Student: Which surface of the target does this antibody Fv cover?

Tutor: The target is a Major tropism determinant N-terminal domain-containing protein from Eubacteriales. The Fv covers a short helix, its flanking loops and part of a strand, where hydrophobic and charged side chains mingle. Both the structures and the binding effects come from prediction, so treat them as plausible guesses rather than measurements.

Student: Here is the target: MENNKTLICIRRGTKSELKEIVLQEGELGFTTDTHELYIGSDCGNLLLSKGKRKRKNSDKEKKSEGC

And the starting design, numbered sequentially along each chain: VH: QVQLQESGPGLVKPSETLSLTCTVSGGSISGRNSLWGWIRQPPGKGLEWIGSINFLGITYYNPSLKSRVTISVDTSKNQFSLKMNSMTAADTAVYYCARILIEIKSGSFQPKSTYVQYWGQGTLVTVSS VL: QSALTQPPSVSGAPGQRVAISCTGSSANIGRGGDVHWYQQLPRTAPKLLIYGNSNRASGVPDRFSGSQSGTSASLVITGLQPEDEADYFCQSSGGGPRDIVFGTGTKVTVL

Predicted starting complex, target first:
């Protein structure tokens, strides 16, 4: 049996769409309009990384208060 | 199997605030695909969605009622609640708590279906002086 | 928020077929959201009957079927039985957690 290339595509959509759902714990989601990567947690959708959003005081680190 | 039970007073005076609690048993209120909602039915009439809340406390309200409705959740008690201000005779109805499921299109964040999976037994609330 | 339109009542003899229409618009059913159906027996809470246009909920007999086309949906009961006498409500969805609109309700009478 040949080994096939496996493509892993994470869930994706707009940020406004993502705000209306809660990702499963450990599930990744990508915002196609704001280029942000999120992960589902016990506290909801946590921002892991921001794409190309260039500002002098851009969001380097954001923390929400506890759950 | 998840079960839902409404509790609260059956009689409310005009202009006062309705306060109801729904106790969830047979399952956790902390499910990610669930919303916990309130739906009402005036006697002999149809159904009206009031609002919903998820386990993180994020709320969604019927726009026609939003100004006087507050829904809250207490995950430690496996309960959620409804407060509705400024009650009138038109608000006389059976009030149901509900487990509402959201199904999302595969691979996306776009909702496909939102529907009521389980209903409580309902509690009649009469608004009378 | 506009309710979906249903006939106020339909009737049939035992064993017959009845159909309940649920009419919406391009703003609800017509924009591709799913339609769901609930059965409410006398003096009881509603119960989920059909979800996602055509999927039967657990324990629902296969004589109940649902469909959706255009701006309308339909619930069909074949082999009508006395215990099917109830109110039936459709509900549209599709715009997320706040898109819950019920139909006006249909009383099914078994003759």
């Amino acid at each position: 049996m040949e080994n096939n290339k496996t493509l892993i595509c994470i869930r994706r959509g707009t940020k406004s769409e993502l705000k209306e759902i809660v990702l499963q714990e450990g599930e990744l989601g990508f915002t196609t309009d704001t280029h942000e990567l999120y992960i589902g947690s016990d506290c909801g959708n946590l921002l892991l990384s921001k794409g190309k959003r260039k500002r002098k005081n851009s969001d380097k680190e954001k923390k929400s208060e506890g759950c | 199997q998840v079960q839902l039970q409404e509790s609260g007073p059956g009689l409310v005076k005009p202009s006062e605030t309705l306060s109801l609690t729904c106790t969830v048993s047979g399952g956790s209120i902390s499910g990610r695909n669930s919303l916990w909602g309130w739906i009402r039915q005036p006697p002999g009439k149809g159904l009206e969605w009031i609002g919903s809340i998820n386990f993180l406390g994020i709320t969604y309200y019927n726009p026609s009622l939003k100004s006087r409705v507050t829904i809250s959740v207490d995950t430690s008690k496996n309960q959620f609640s409804l407060k509705m201000n400024s009650m009138t005779a038109a608000d006389t109805a059976v009030y149901y708590c509900a487990r509402i499921l959201i199904e999302i299109k595969s691979g996306s964040f776009q909702p496909k279906s939102t529907y009521v999976q389980y209903w409580g037994q309902g509690t009649l609330v009469t608004v009378s002086s | 928020q506009s309710a979906l339109t249903q006939p106020p009542s339909v009737s049939g003899a035992p064993g017959q077929r009845v159909a309940i229409s649920c009419t919406g618009s391009s703003a609800n059913i017509g924009r591709g959201g799913d339609v769901h159906w609930y059965q409410q027996l006398p003096r009881t809470a509603p119960k989920l009957l059909i979800y996602g246009n055509s999927n039967r909920a657990s324990g629902v007999p296969d004589r109940f079927s649902g469909s959706q086309s255009g701006t309308s949906a339909s619930l069909v009961i074949t082999g009508l039985q006395p215990e099917d006498e109830a109110d039936y409500f459709c509900q549209s969805s599709g715009g997320g957690p706040r898109d819950i609109v019920f139909g006006t309700g249909t009383k099914v009478t078994v003759l």

The first variant is heavy-chain L56T+Y60K+F109Y. L56 rests on target V22 and C43, Y60 grazes E20, and F109 sits in a pocket formed by R11–G13, E17, L18, I21, G29 and F30. Is it predicted to bind less well?

Tutor: Yes, less well. T56 makes only glancing contact, and K60 still just grazes E20. Y109 hydrogen-bonds to the target's R11 and F30 backbone but stops packing against G29 and F30. Lost packing may outweigh those bonds, though no single mutation can be blamed.

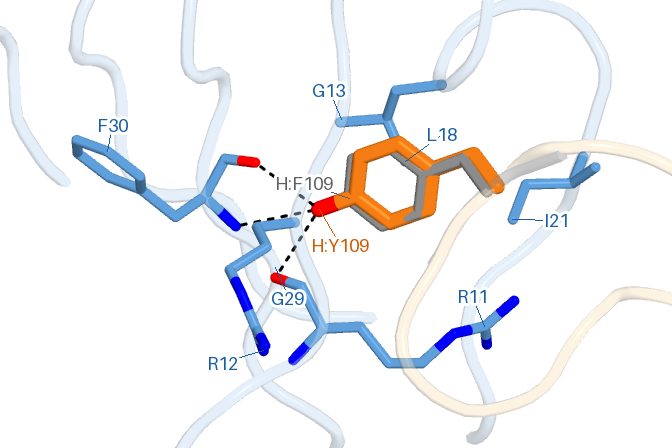
Heavy-chain F109Y among target R11, L18, I21 and F30, with the old side chain gray, the new one orange and target residues blue. In every panel, a dashed line is a polar contact in that particular model; the text goes by what most predictions agree on, which may be fewer bonds.

Student: Does heavy-chain F109W, in that same pocket, improve predicted binding?

Tutor: No, it is far worse, and the antibody cannot be placed reliably. Tryptophan's double ring is probably too large for the pocket.

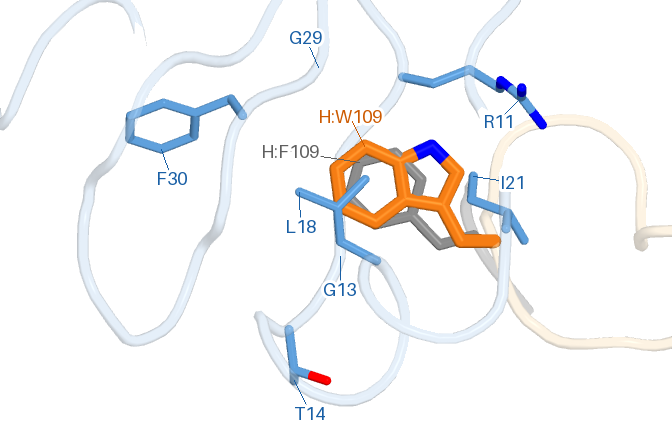
Heavy-chain F109W with target R11, L18, I21 and F30.

Student: Heavy-chain F55, in CDR-H2, leans on target V22. Would you keep F55W or drop it?

Tutor: Drop it; predicted binding suffers. W55 lies against target D42 instead, perhaps a poor trade for a hydrophobic partner.

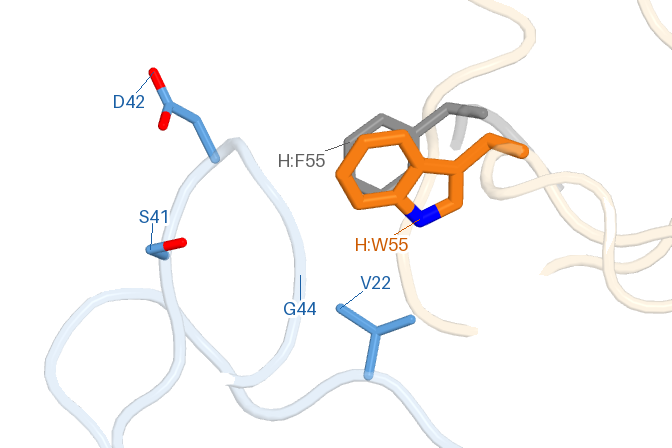
Heavy-chain F55W with target V22 and D42.

Student: Heavy-chain N54 just brushes target V22. Would predicted binding be better or worse after N54Y?

Tutor: Much worse, with no dependable binding arrangement. A rigid aromatic ring may not fit here, but there are no contacts to confirm that.

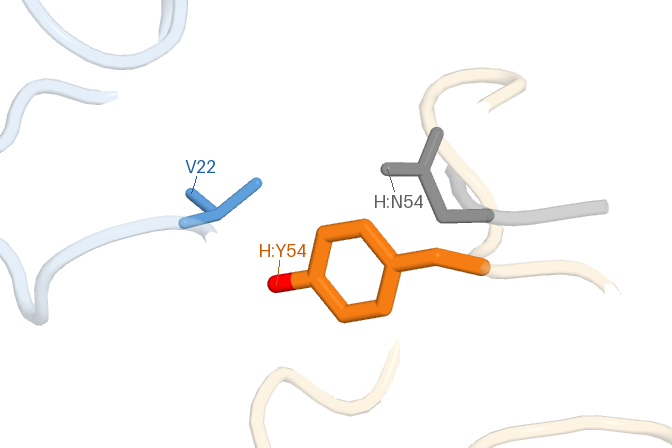
Heavy-chain N54Y with target V22.

Student: Characterise heavy-chain I104D+F109L plus light-chain R98K. I104 touches target I21, F109 fills the pocket, and R98 forms a salt bridge with target E20.

Tutor: Unfavourable: predicted binding suffers, and the complex is too uncertain to read. Putting charge beside I21 or shrinking the pocket residue could each be costly.

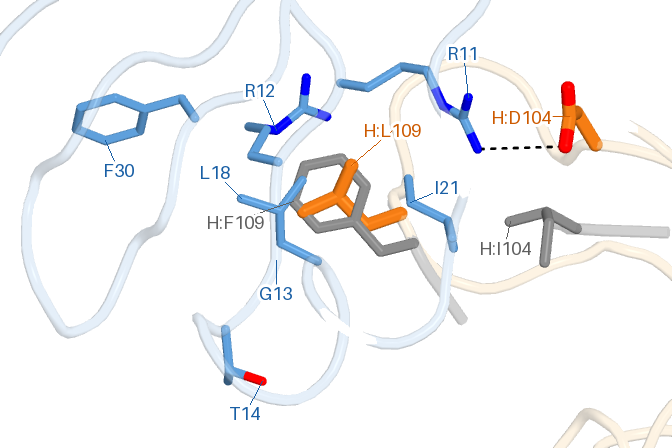
Heavy-chain I104D+F109L with target R11, L18, I21 and F30.

Student: Briefly, heavy-chain I104L, at that CDR-H3 contact with target I21?

Tutor: It greatly improves predicted binding and becomes the working design. L104 packs against both I21 and R11, while heavy-chain K105 and F109 gain backbone hydrogen bonds to target R11 and R12, respectively. Moving the side-chain branch outward seemingly lets the loop settle closer.

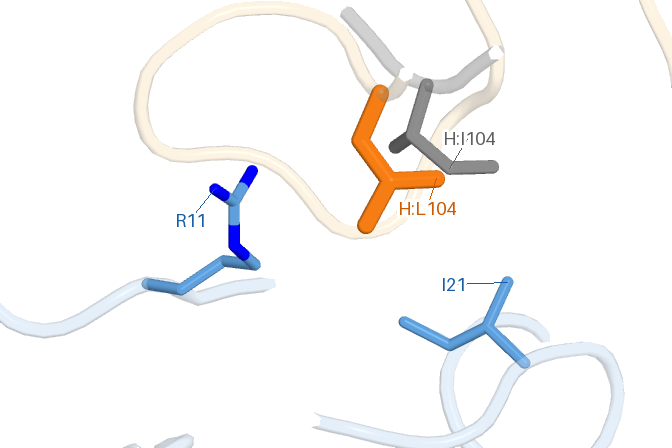
Heavy-chain I104L with target R11 and I21.

Student: Now heavy-chain F55H+F109Y+Q110H. F55 skims target V22 and D42, F109 occupies the pocket, and Q110 hydrogen-bonds to target E17. Is this predicted to bind less well than the working design?

Tutor: Yes, by a wide margin. H110 preserves the E17 bond, but H55 has no lasting contact and Y109 again trades packing for hydrogen bonds. Light-chain R98 also loses its salt bridge. The damage may be shared.

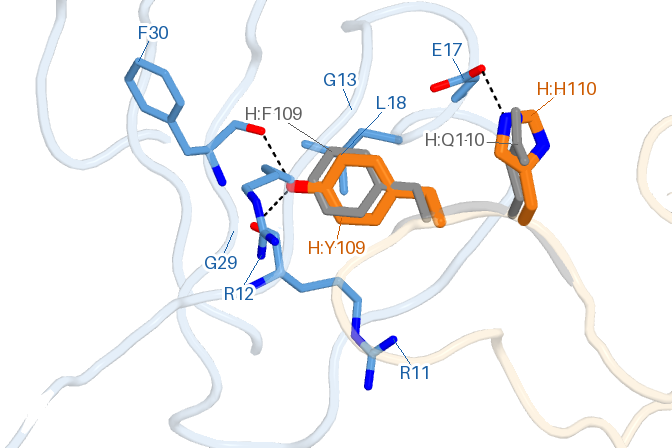
Heavy-chain F109Y+Q110H with target R11, E17 and F30.

Student: Heavy-chain L104 lies against target R11 and I21. Is binding expected to be better with L104Q?

Tutor: No, worse. Q104 still touches I21 and hydrogen-bonds to R11, but heavy-chain Y60, K105 and Q110 lose hydrogen bonds. Nonpolar packing against R11 seems to seat the loop better.

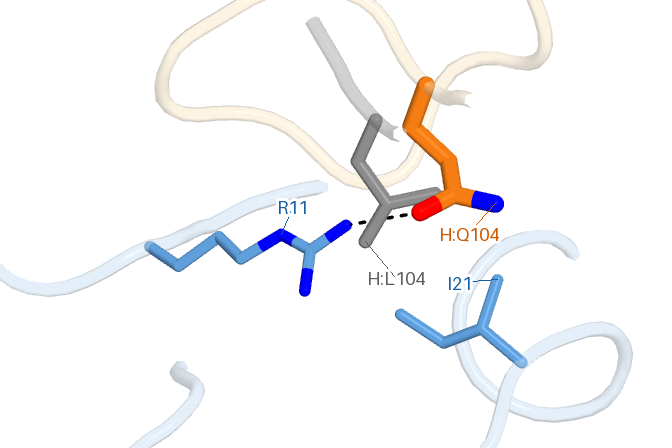
Heavy-chain L104Q with target R11 and I21.

Student: Keep or drop heavy-chain S30R+L56I+I102L? L56 touches target C43, while S30 and I102 have no consistent partner.

Tutor: Keep it as the working design; predicted binding improves. R30 hydrogen-bonds to the backbone of target D42, I56 meets V22 and G44, and L102 grazes I21. Heavy-chain G107 adds a bond to target R12. Arginine's reach toward an acidic spot may help, but the credit belongs to the set.

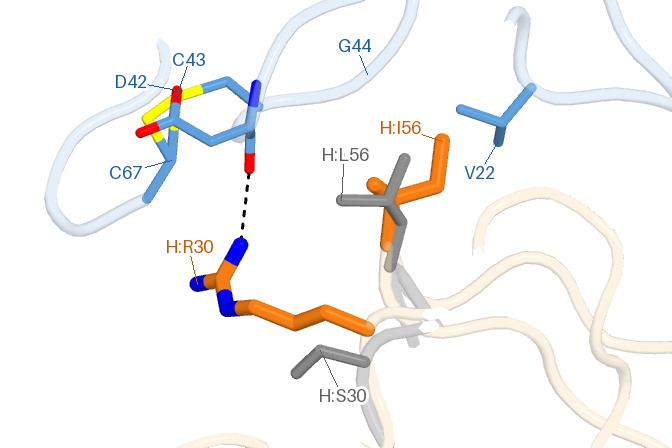
Heavy-chain S30R+L56I with target V22, D42 and G44.

Student: With heavy-chain L102 only grazing target I21, should binding be better or worse after L102F?

Tutor: Worse, in the prediction. F102 packs more fully against I21, but heavy-chain I56 loses target G44. The ring may nudge neighbouring loops out of place.

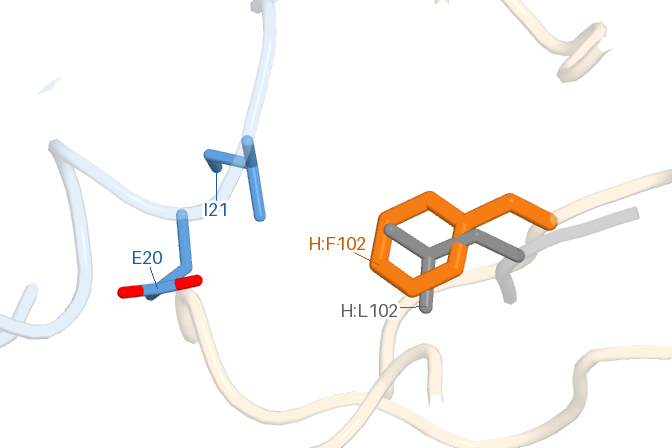
Heavy-chain L102F with target E20 and I21.

Student: How would you characterise heavy-chain S106K+G107F+F109Y? S106 brushes target R11, G107 bonds to R12 through its backbone, and F109 is in the pocket.

Tutor: Unfavourable for predicted binding. K106 still only brushes R11. F107 reaches target C9 and R12 but loses a hydrogen bond, and Y109 bonds to the F30 backbone instead of packing there. Tyrosine's hydroxyl is again a suspect, though it never appears alone.

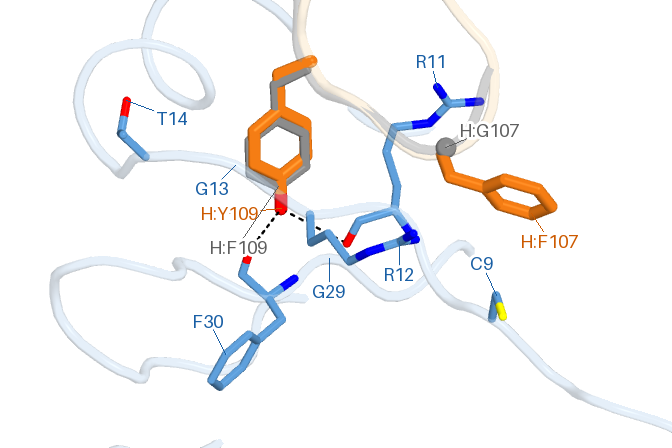
Heavy-chain G107F+F109Y with target C9, R12 and F30.

Student: In brief, heavy-chain G107D, at that backbone contact with target R12?

Tutor: No real predicted effect, so the working design keeps glycine. D107 retains the backbone-to-backbone bond, loses the other bond to R12 and forms no salt bridge. The main chain probably does the work here.

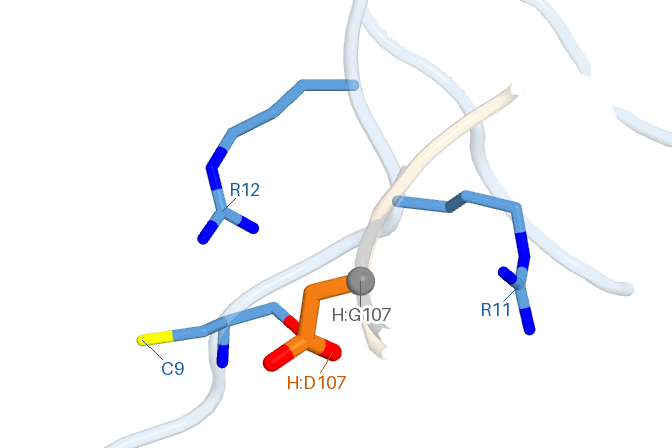
Heavy-chain G107D with target R11 and R12.

Student: Next is heavy-chain R32G+S34F+N54L. R32 touches target V22, Q24 and S41 and forms a salt bridge with E25. S34 has no regular contact, and N54 brushes V22. Is weaker binding predicted?

Tutor: No, stronger, and this becomes the working design. G32 merely skims V22, F34 stays off the target, and L54 packs against E20. Heavy-chain R30 now lies against target D42 and C67, and heavy-chain N33 against I21. Perhaps CDR-H1 resettles, although the mutations' roles cannot be separated.

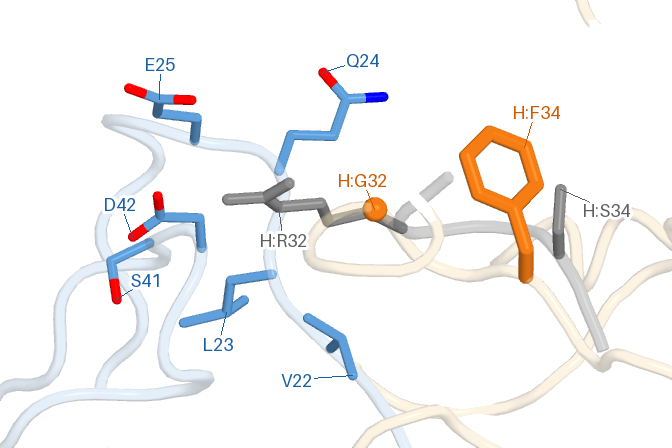
Heavy-chain R32G+S34F with target V22, Q24 and E25.

Student: Does heavy-chain R30S+Y60H+L102F give better predicted binding? R30 touches target D42 and C67, Y60 packs against and hydrogen-bonds to E20, and L102 skims E20 and I21.

Tutor: No, worse. S30 keeps only D42, H60 hardly reaches E20, and heavy-chain L54 loses E20. F102 presses on I21, as when it hurt alone. Shortening residues 30 and 60 may add to the cost.

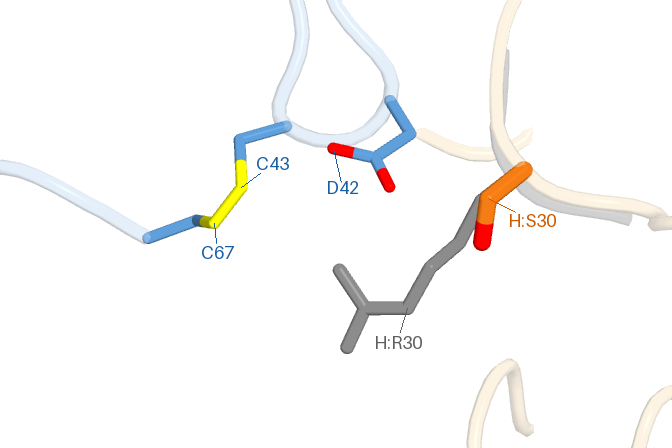
Heavy-chain R30S with target D42 and C67.

Student: Would you keep heavy-chain G32A+L54R+L102F? G32 skims target V22, L54 rests on E20, and L102 grazes E20 and I21.

Tutor: Drop it; modelled binding suffers. A32 reaches V22 and Q24, R54 bonds to the E20 backbone and touches I21 and V22, and F102 meets I21. However, heavy-chain R30 and N33 lose packing, so the added bulk may displace CDR-H1.

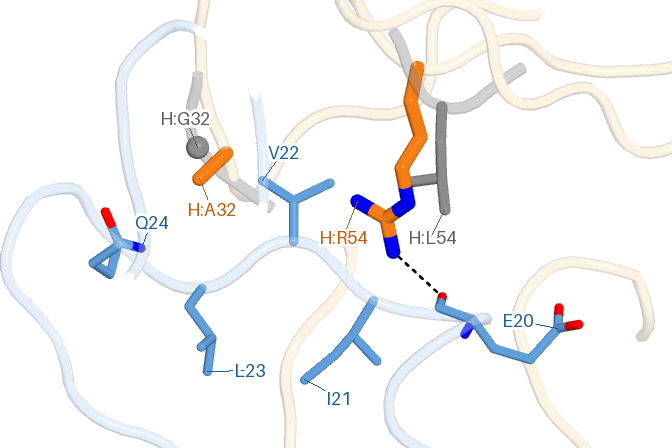
Heavy-chain G32A+L54R with target E20, V22 and Q24.

Student: Back in the pocket, better or worse after heavy-chain F109I?

Tutor: Predicted binding is worse. I109 keeps most of the lining but misses target G29 and F30. Isoleucine is hydrophobic but apparently too short.

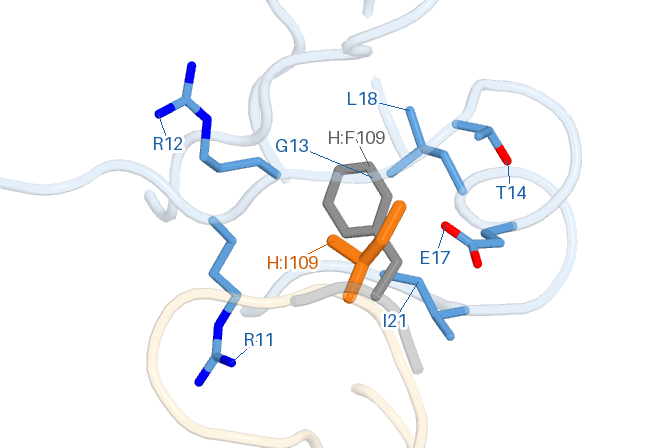
Heavy-chain F109I with target R11, L18 and I21.

Student: Characterise heavy-chain I56Y+L104F+S108E. I56 rests on target V22, L104 on R11 and I21, and the S108 backbone bonds to R11.

Tutor: Strongly unfavourable for predicted binding. F104 and E108 keep the old contacts, but Y56 leaves V22 to bond with the backbone of target K19. Heavy-chain R30 and N33 lose packing, suggesting that larger side chains shift the fit.

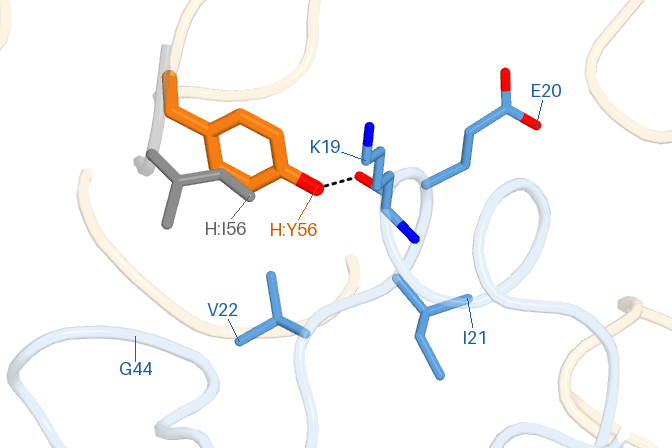
Heavy-chain I56Y with target K19 and V22.

Student: Briefly, heavy-chain R30S+G32R+Y60F? R30 touches target D42 and C67, G32 skims V22, and Y60 bonds to E20.

Tutor: It impairs predicted binding. S30 scarcely reaches D42, R32 does not recover its E25 salt bridge, and F60 packs against E20 without a hydroxyl to bond with. Those losses plausibly outweigh light-chain R98 regaining its salt bridge.

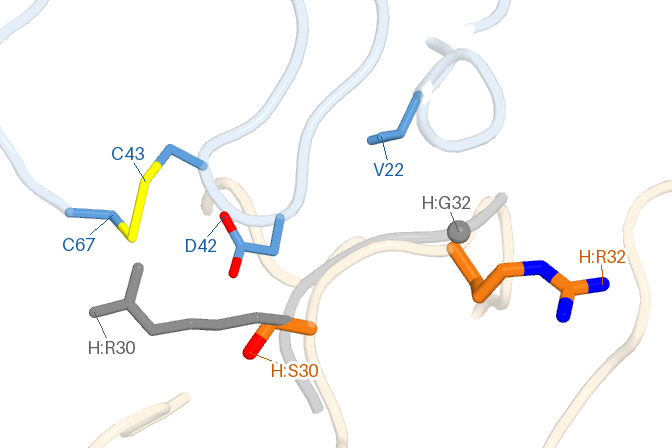
Heavy-chain R30S+G32R with target V22, D42 and C67.

Student: Which design comes out best overall?

Tutor: The one carrying heavy-chain S30R+R32G+S34F+N54L+L56I+I102L+I104L, with the light chain unchanged. It has a confidently modelled interface and is predicted to bind far better than the start.

Its sequence is: VH: QVQLQESGPGLVKPSETLSLTCTVSGGSIRGGNFLWGWIRQPPGKGLEWIGSILFIGITYYNPSLKSRVTISVDTSKNQFSLKMNSMTAADTAVYYCARILLELKSGSFQPKSTYVQYWGQGTLVTVSS VL: QSALTQPPSVSGAPGQRVAISCTGSSANIGRGGDVHWYQQLPRTAPKLLIYGNSNRASGVPDRFSGSQSGTSASLVITGLQPEDEADYFCQSSGGGPRDIVFGTGTKVTVL

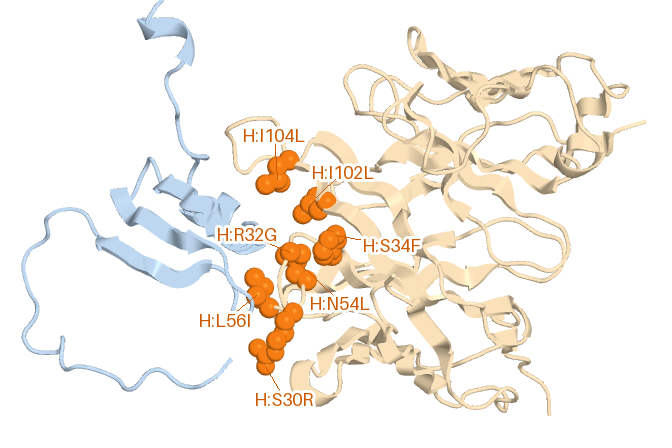
The final complex, with the target pale blue, the binder pale orange and side chains that differ from the start as orange spheres.

Student: So what does this target want from a binder?

Tutor: The predictions favor a closely fitted CDR-H3. Heavy-chain 109 suits phenylalanine, which reaches target G29 and F30, and heavy-chain 104 suits leucine against R11 and I21. The backbone of heavy-chain 105, 107 and 108 bonds to target R11 and R12, while heavy-chain Q110 bonds to E17.

Around target V22, they favor hydrophobic heavy-chain F55 and I56, with N33 bonding to its backbone. Target E20 is held by heavy-chain L54 and Y60 and light-chain R98. A long heavy-chain R30 toward target D42 and C67 and a small G32 also look useful, though support for these, I56, L54 and Y60 comes from combined mutations.

On the heavy chain, the predictions argue against tryptophan at 55 or 109, isoleucine and probably tyrosine at 109, tyrosine at 54, phenylalanine at 102 and polar residues at 104. An extra hydrogen bond or larger ring seldom seems to pay when it disturbs nearby packing.